The starting design is a 64-residue minibinder made of two helices joined by a loop, and its target is a bacterial YCII-related domain-containing protein.

Target sequence: MKYVLMFVDTEEYAKELEALSPAELEDVYQRVNQWFIDHAAKIRNSGSKLQGASSATTVRLDGPEPVTTDGPFMEGKEVISGFTEIEVENLDEALRMVKTWPACPVVEIRPVES

Starting design: DAEYRALARLLREAQRDYAKMKRKLDNGDDDDDDLEYYEYNAHWTLDFIKILERRLARIAAAAQ

Structure prediction before any mutation:
Amino acid sequence: MKYVLMFVDTEEYAKELEALSPAELEDVYQRVNQWFIDHAAKIRNSGSKLQGASSATTVRLDGPEPVTTDGPFMEGKEVISGFTEIEVENLDEALRMVKTWPACPVVEIRPVES
Amino acid sequence: DAEYRALARLLREAQRDYAKMKRKLDNGDDDDDDLEYYEYNAHWTLDFIKILERRLARIAAAAQ
Repeated sequence: MKYVLMFVDTEEYAKELEALSPAELEDVYQRVNQWFIDHAAKIRNSGSKLQGASSATTVRLDGPEPVTTDGPFMEGKEVISGFTEIEVENLDEALRMVKTWPACPVVEIRPVES
Repeated sequence: DAEYRALARLLREAQRDYAKMKRKLDNGDDDDDDLEYYEYNAHWTLDFIKILERRLARIAAAAQ
């Protein structure tokens, strides 16, 4: 079964990263790299890390004319920062995989339409 | 400064890792090396480099 993982950052997490010692920051870096190694067989190369939400452009098409605004479609504390596709047997496997993610504080698991 | 030097070392390590990932991605998949480097991991590494660059710049600015 295929799922998209949506990685979500927060301003609070960004502040935590800025406050980490060099040793703590190196630990986060190494744990993220190890997570990709541990799960390489399940990852399908269809994802990207996104630029920050301030680089986004939103177009709303639900009115009589298109409306273009700077910024993400949802202004809030949680921001999509990347995505990747995984192939696993079921949601329980996806959950076991995601529960070990060592970085950004939120991951949404979305099934892919077949 | 010890903090600056530690961050600079980590930045160089991350830059070398990113360059290695980019070479593997650009050269295709005819290589039997391990599969630990994926496009997302390369982009995650690049984001980490940006964090390090910002911290190093802040420390340098505070040190004059």

Both binder helices lie against a target helix that presents Pro22, Leu25 and Tyr29, and the second also reaches the target's Phe36, Lys49 and Trp101. All structures and changes in binding described here are computed, and none has been measured. Each round is compared with the current lead, initially the starting design.

Round 1 tries L10Q+Y38L+F48N. Binder Leu10 rests on the target's Leu25 and Glu26, binder Phe48 lies against its Leu25 and Tyr29, and binder Tyr38 has no lasting contact. The variant's predicted affinity falls sharply. No reliable pose emerges, probably because polar amides replace hydrophobic side chains that cover target Leu25.

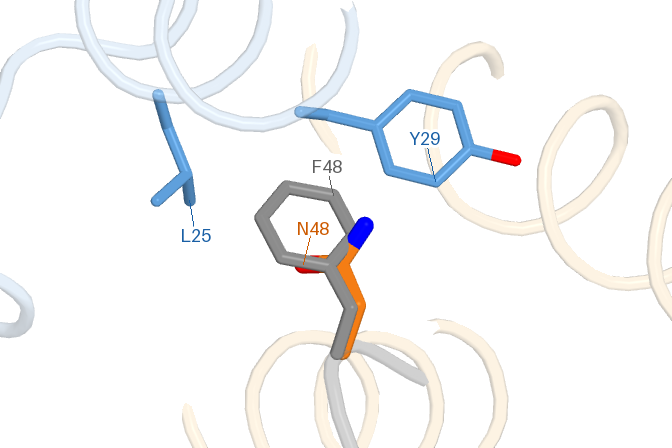
F48N beside target Leu25 and Tyr29, overlaid on the earlier pose, with the old side chain gray, the new one orange and the target's residues blue. These views use one predicted model apiece and draw its polar contacts as dashes; only those that persist from model to model count as bonds in the text.

Round 2 tests E3L+E36M+R55K. Binder Glu3 touches target Pro22, while binder Glu36 is free. Binder Arg55 lies along the target's Glu18 and Leu25 and hydrogen-bonds to its Leu20 backbone. Predicted binding is worse than the current lead's. None of the new side chains keeps hold of the target. Lysine preserves the charge but lacks arginine's reach and broad hydrogen-bonding group, which may explain part of the loss.

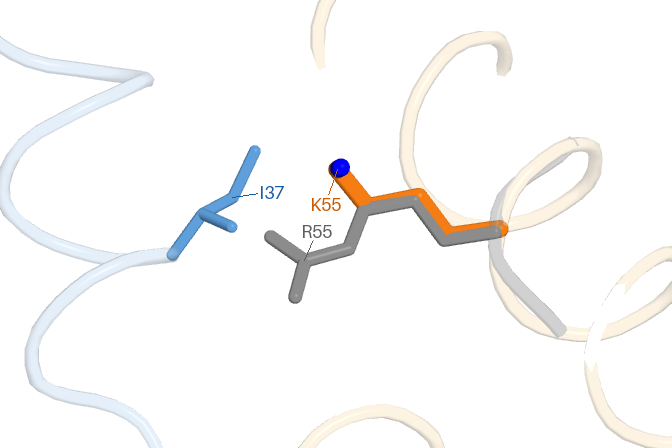
R55K with target Ile37, the old binder overlaid on the new pose.

In round 3, L7V+L10T changes the binder leucines that meet the target at Pro22 and at Leu25 and Glu26, respectively. This variant greatly underperforms the current lead in the prediction. Its placement is uncertain. Valine and threonine are shorter and less suited to a helix, so both reach and helical stability may suffer.

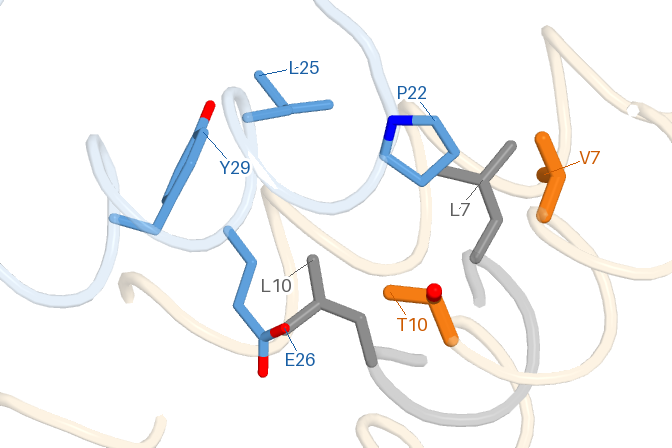
L7V+L10T near target Pro22, Leu25, Glu26 and Tyr29.

Round 4 applies Y38L+F48N, altering the binder's uninvolved Tyr38 and the ring that covers target Leu25 and Tyr29. The binder is expected to bind far less avidly than the current lead. Again there is no dependable pose, so round 1's loss can occur without L10Q. F48N is the likelier cause, since it removes an interface ring, though it is not tested alone.

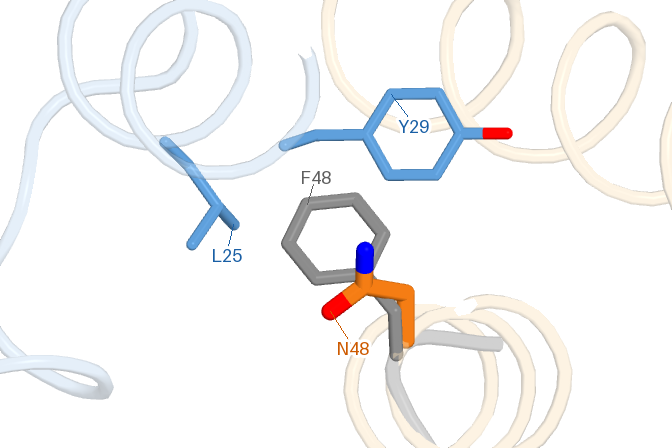
F48N beside target Leu25 and Tyr29, overlaid on the earlier pose.

Round 5 brings E13F+D47Q+I51N. Binder Glu13 hydrogen-bonds to target Gln30 while sitting near the like-charged target Glu26. Binder Asp47 leans on target Lys49, and binder Ile51 grazes target Leu17 and Glu18. The computed effect on binding is strongly detrimental. With no settled pose, the cause is unclear, but losing the bond to Gln30 may cost more than relieving the repulsion gains.

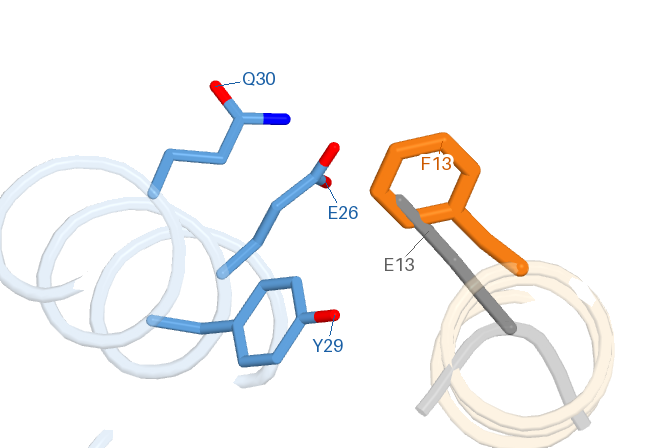
E13F near target Glu26, Tyr29 and Gln30.

Round 6 introduces L35V+E36D+E39R. Of these binder positions, only Glu39 reaches the target, brushing Asn45. The variant is predicted to perform like the current lead, which stays in place. Binder Asp36 now meets target Arg44 and Asn45, and binder Tyr37 meets target Ala40, while Val35 and Arg39 stay clear. These added contacts apparently bring little net benefit.

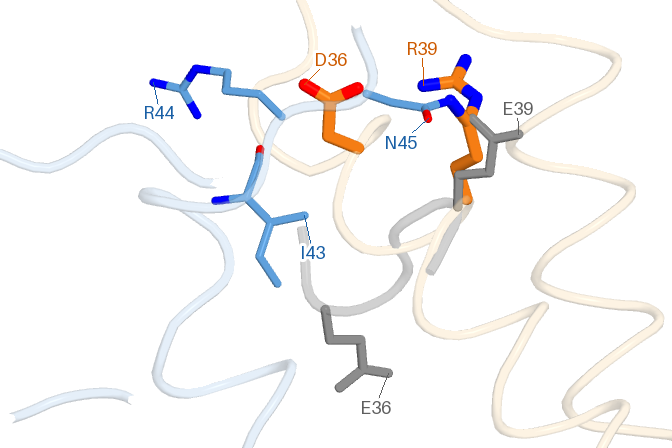
E36D+E39R near target Ile43, Arg44 and Asn45, the old binder overlaid on the new pose.

Round 7 examines A6M+R9Y. Binder Ala6 sits against target Pro22, and binder Arg9 just reaches target Glu26. Modelled affinity decreases steeply. The binder cannot be placed with confidence. Methionine may crowd the proline, and tyrosine removes a positive charge near an acidic residue.

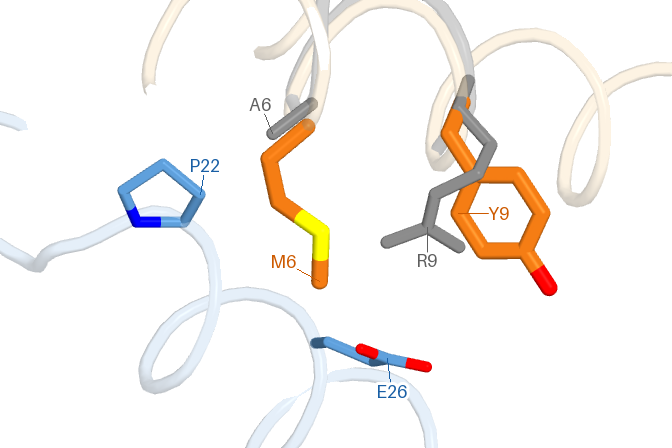
A6M+R9Y near target Pro22 and Glu26.

In round 8, R9F+R54P replaces binder arginines that lightly touch the target's Glu26 and Glu18, respectively. Binding is computed to be worse than that of the current lead. Neither new residue engages the target, and binder Arg55 leaves target Leu25, although binder Tyr37 gains target Ala40. A proline this deep in a helix may distort it and displace the neighbouring arginine.

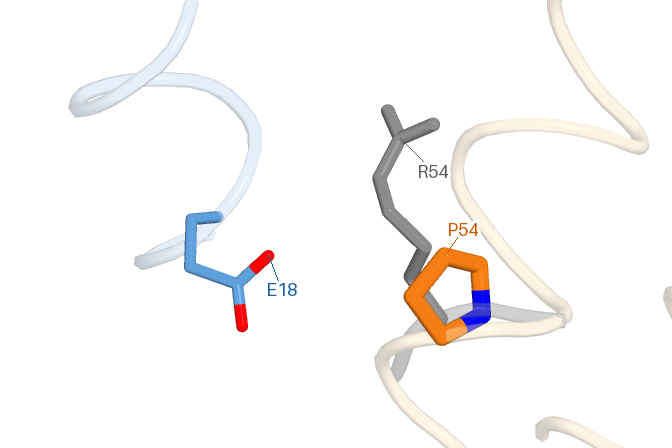
R54P near target Glu18.

Round 9 combines E36A+Y37H+Y40P. Binder Glu36 and Tyr37 make no steady contact, while binder Tyr40 rests on target Phe36 and Ser48. The variant outperforms the current lead in predicted binding and takes its place, with all three substitutions carried forward.

Binder Ala36 now meets target Arg44 and Asn45, binder His37 lies on target Ala40 and Ile43, and binder Pro40 retains target Phe36. Binder Arg55 loses its packing against target Glu18 and Leu25. Smaller side chains plausibly let this stretch of helix settle closer to the target, but no single substitution can take the credit.

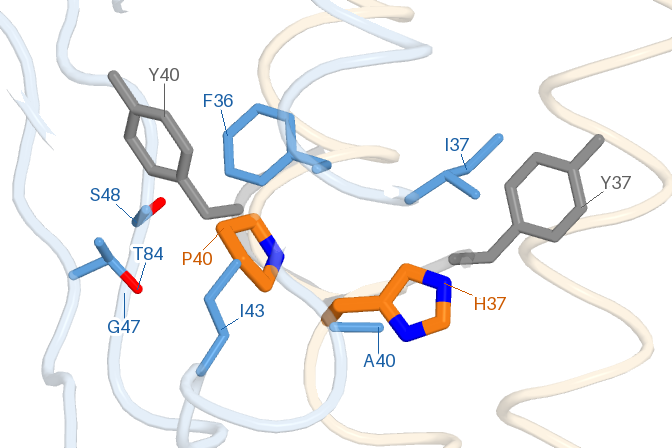
Y37H+Y40P near target Phe36, Ala40, Ile43 and Ser48.

Round 10 tries D17I+W44M+F48I. Binder Asp17 hydrogen-bonds to target Tyr29. Binder Trp44 sits among the target's Phe7, Phe36, Lys49 and Trp101, and binder Phe48 covers its Leu25, Val28, Tyr29 and Val32. This binder should, by prediction, bind far less avidly than the current lead. No credible pose is found. The replacements are hydrophobic, but probably cannot fill the space the rings occupied, and isoleucine cannot supply Asp17's hydrogen bond.

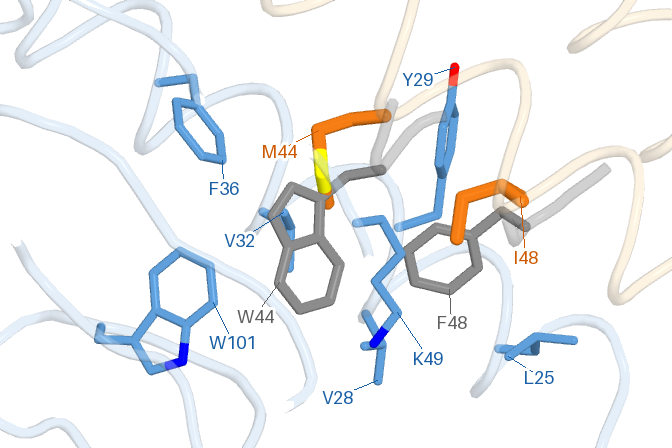
W44M+F48I among target Leu25, Tyr29, Val32, Phe36 and Trp101.

Round 11 tests D17E+E39D+D47I. In the current lead, binder Asp17 bonds to target Tyr29, binder Glu39 contacts target Asn45, and binder Asp47 forms a salt bridge with target Lys49. The predicted effect is severely detrimental.

The pose shifts: Glu17 only skims Tyr29, Asp39 disengages, and Ile47 touches Lys49 without pairing charges. The binder's first helix also loses contacts with target Leu25, Tyr29 and Gln30. Glutamate's extra length may spoil the hydrogen bond that helps position this helix.

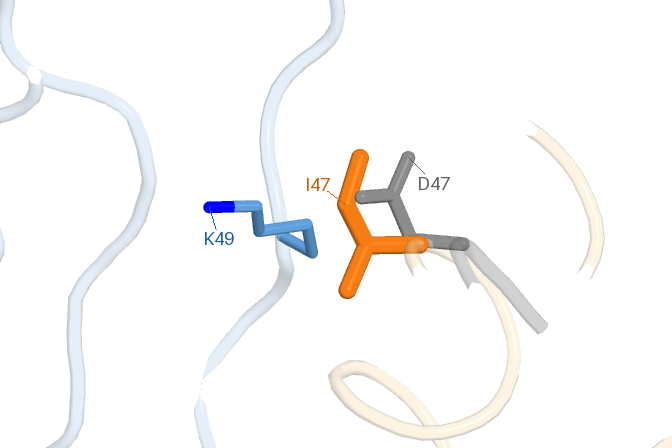
D47I beside target Lys49.

In round 12, L10M+F48W changes binder Leu10, on target Leu25 and Glu26, and binder Phe48, on the patch from target Leu25 to Val32. In the model, the variant falls far short of the current lead.

Binder Trp48 keeps target Leu25 and Tyr29 but loses Val28 and Val32, and binder Met10 trades Leu25 for Pro22. A salt bridge forms between binder Arg54 and target Glu18, yet binder Glu13 and Ala14 part from target Gln30 and Tyr29. The larger ring may be unable to sit as deeply.

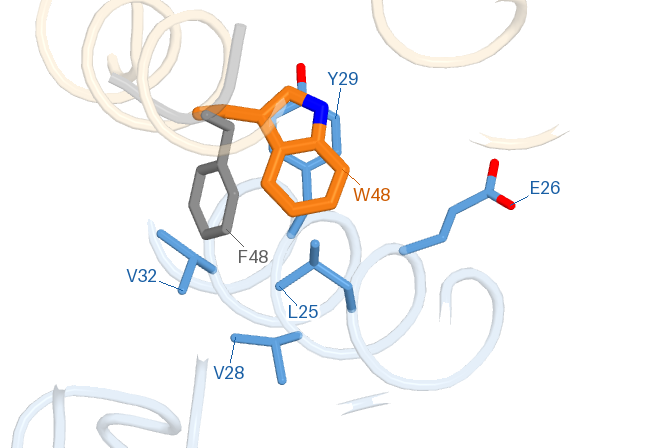
F48W against target Leu25, Val28, Tyr29 and Val32.

Round 13 applies D30P+D47K. Binder Asp30 lies in the loop without a steady partner, and binder Asp47 pairs with target Lys49. Predicted affinity increases, and the variant becomes the current lead, keeping both substitutions.

Binder Lys47 forms a salt bridge with target Asp9 and a hydrogen bond to target Ser81, while binder Pro30 only brushes target Asn45. Binder Asp33 gains a salt bridge with target Arg44, and binder Trp44 exchanges target Lys49 for Cys104. The long lysine seems to reach partners that aspartate could not use, and proline may steady the loop. Their contributions cannot be separated.

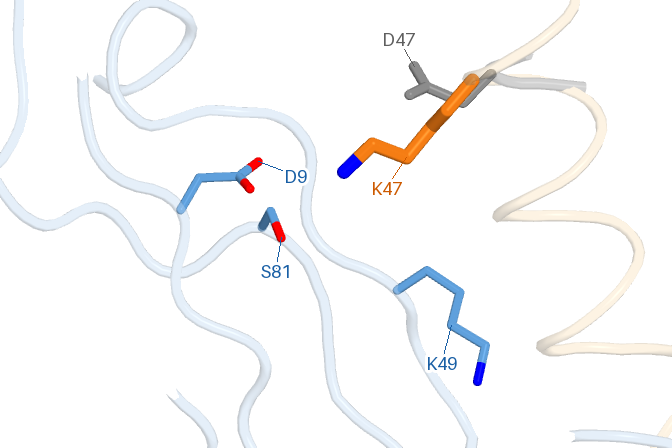
D47K with target Asp9, Lys49 and Ser81.

Round 14 brings N41Q+I51F+A57G. Binder Asn41 contacts target Asn33 and Phe36, binder Ile51 grazes target Leu17, Glu18 and Leu25, and binder Ala57 is free. Computed binding is on par with the current lead's, and the substitutions are not retained. Gln41 hydrogen-bonds to Asn33 and Phe51 packs more fully, but binder Trp44 loses target Phe36 and Cys104 as it gains Tyr29. Gains and losses may cancel.

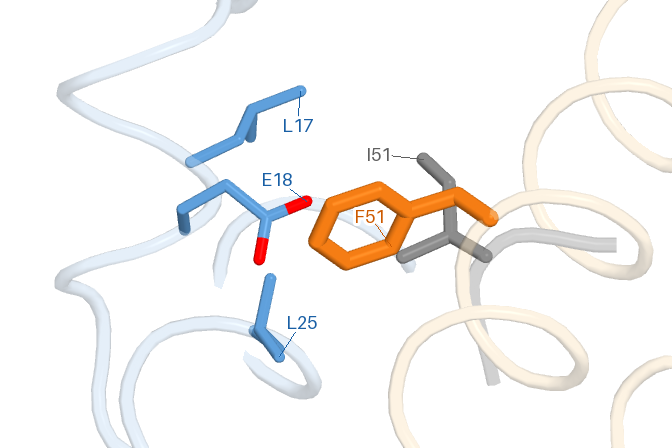
I51F beside target Leu17, Glu18 and Leu25.

Round 15 examines N41Q+I51F+L56M, revisiting the same interface positions along with binder Leu56, which does not touch the target. The variant matches the current lead in predicted binding and does not replace it. The new hydrogen bond and fuller packing recur, while binder Lys47 loses target Ser81 and binder Phe48 loses target Val28. Larger residues at binder positions 41 and 51 appear to be tolerated without net gain.

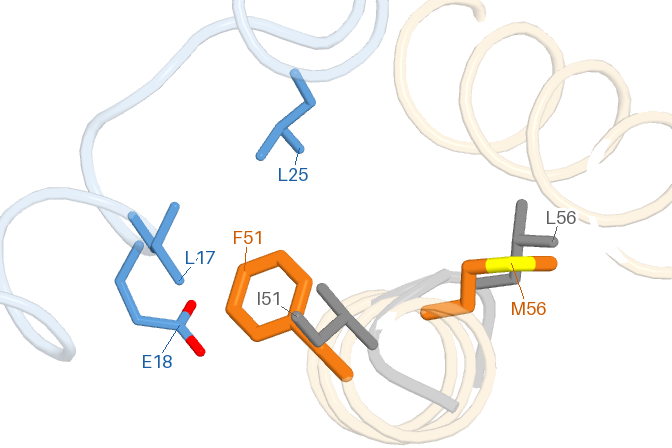
I51F+L56M, drawn with target Leu17, Glu18 and Leu25.

In round 16, H37L+F48Y alters binder His37, which lies on target Ala40 and Ile43, and binder Phe48, on target Leu25, Val28, Tyr29 and Val32. The binder is expected to bind less avidly than the current lead.

Binder Leu37 trades target Ile43 for Phe36. Binder Tyr48 loses both target valines, as tryptophan did, and the first helix again gives up contacts with target Leu25, Tyr29 and Gln30. The added hydroxyl probably fits poorly against this nonpolar surface, although H37L may share responsibility.

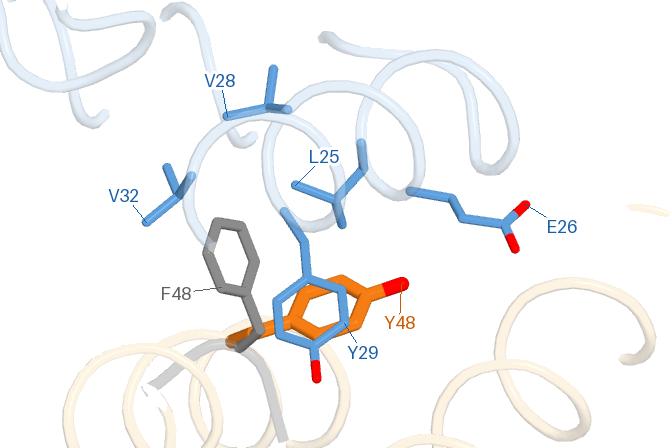
F48Y against target Leu25, Val28, Tyr29 and Val32.

Round 17 tests K24I+D33P+N41Q. Binder Lys24 has no steady partner, binder Asp33 pairs with target Arg44, and binder Asn41 touches target Asn33 and Phe36. The modelled effect is neutral, so the current lead stands. Ile24 stays clear, Pro33 merely skims target Ile43, and Gln41 again bonds to target Asn33. Either the lost salt bridge matters little or the other changes offset it.

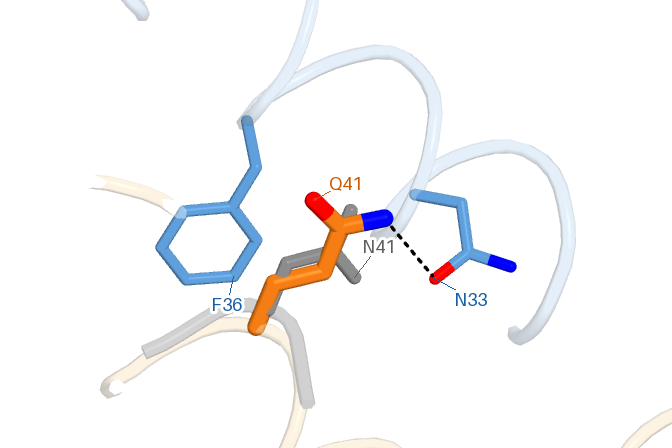
N41Q beside target Asn33 and Phe36.

The best design overall is that of round 13, carrying D30P+E36A+Y37H+Y40P+D47K. Its modelled interface is confident, and it is predicted to bind far better than the starting design.

Final design: DAEYRALARLLREAQRDYAKMKRKLDNGDPDDDDLAHYEPNAHWTLKFIKILERRLARIAAAAQ

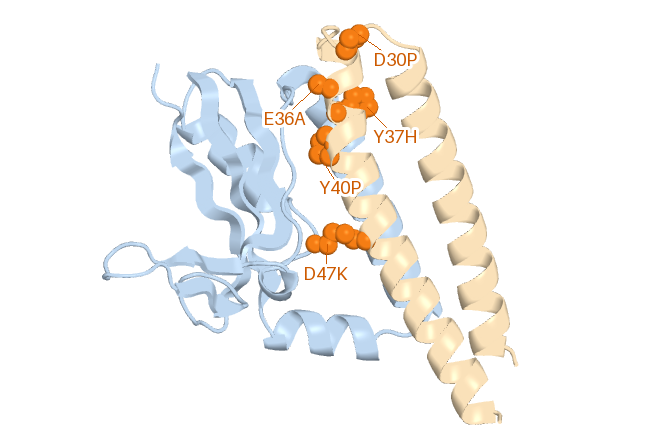
The final complex, with the target pale blue, the binder pale orange and side chains that differ from the start as orange spheres.

The predictions favor a binder that covers the target's hydrophobic surface with closely fitting rings: Phe48 over target Leu25, Val28, Tyr29 and Val32, and Trp44 among target Phe7, Phe36 and Trp101. Every variant that changed Phe48, whether to something smaller, larger or more polar, fared worse, though always alongside other substitutions. On the first binder helix, they favor small Ala6 and the leucines at 7 and 10 against target Pro22 and Leu25, with Glu13 and Asp17 hydrogen-bonding to target Gln30 and Tyr29.

Around this core, the predictions favor compact Ala36, His37 and Pro40 facing the target between Phe36 and Arg44, and a long, positive Lys47 reaching target Asp9 and Ser81, together with Pro30 in the binder's loop. Binder Arg55 is best kept near the backbone of target Leu20, whereas binder positions 33, 41 and 51 appear more tolerant. The changes to avoid are reshaping the central rings, shortening the first helix's leucines, disturbing its hydrogen bonds, and placing proline late in the second helix.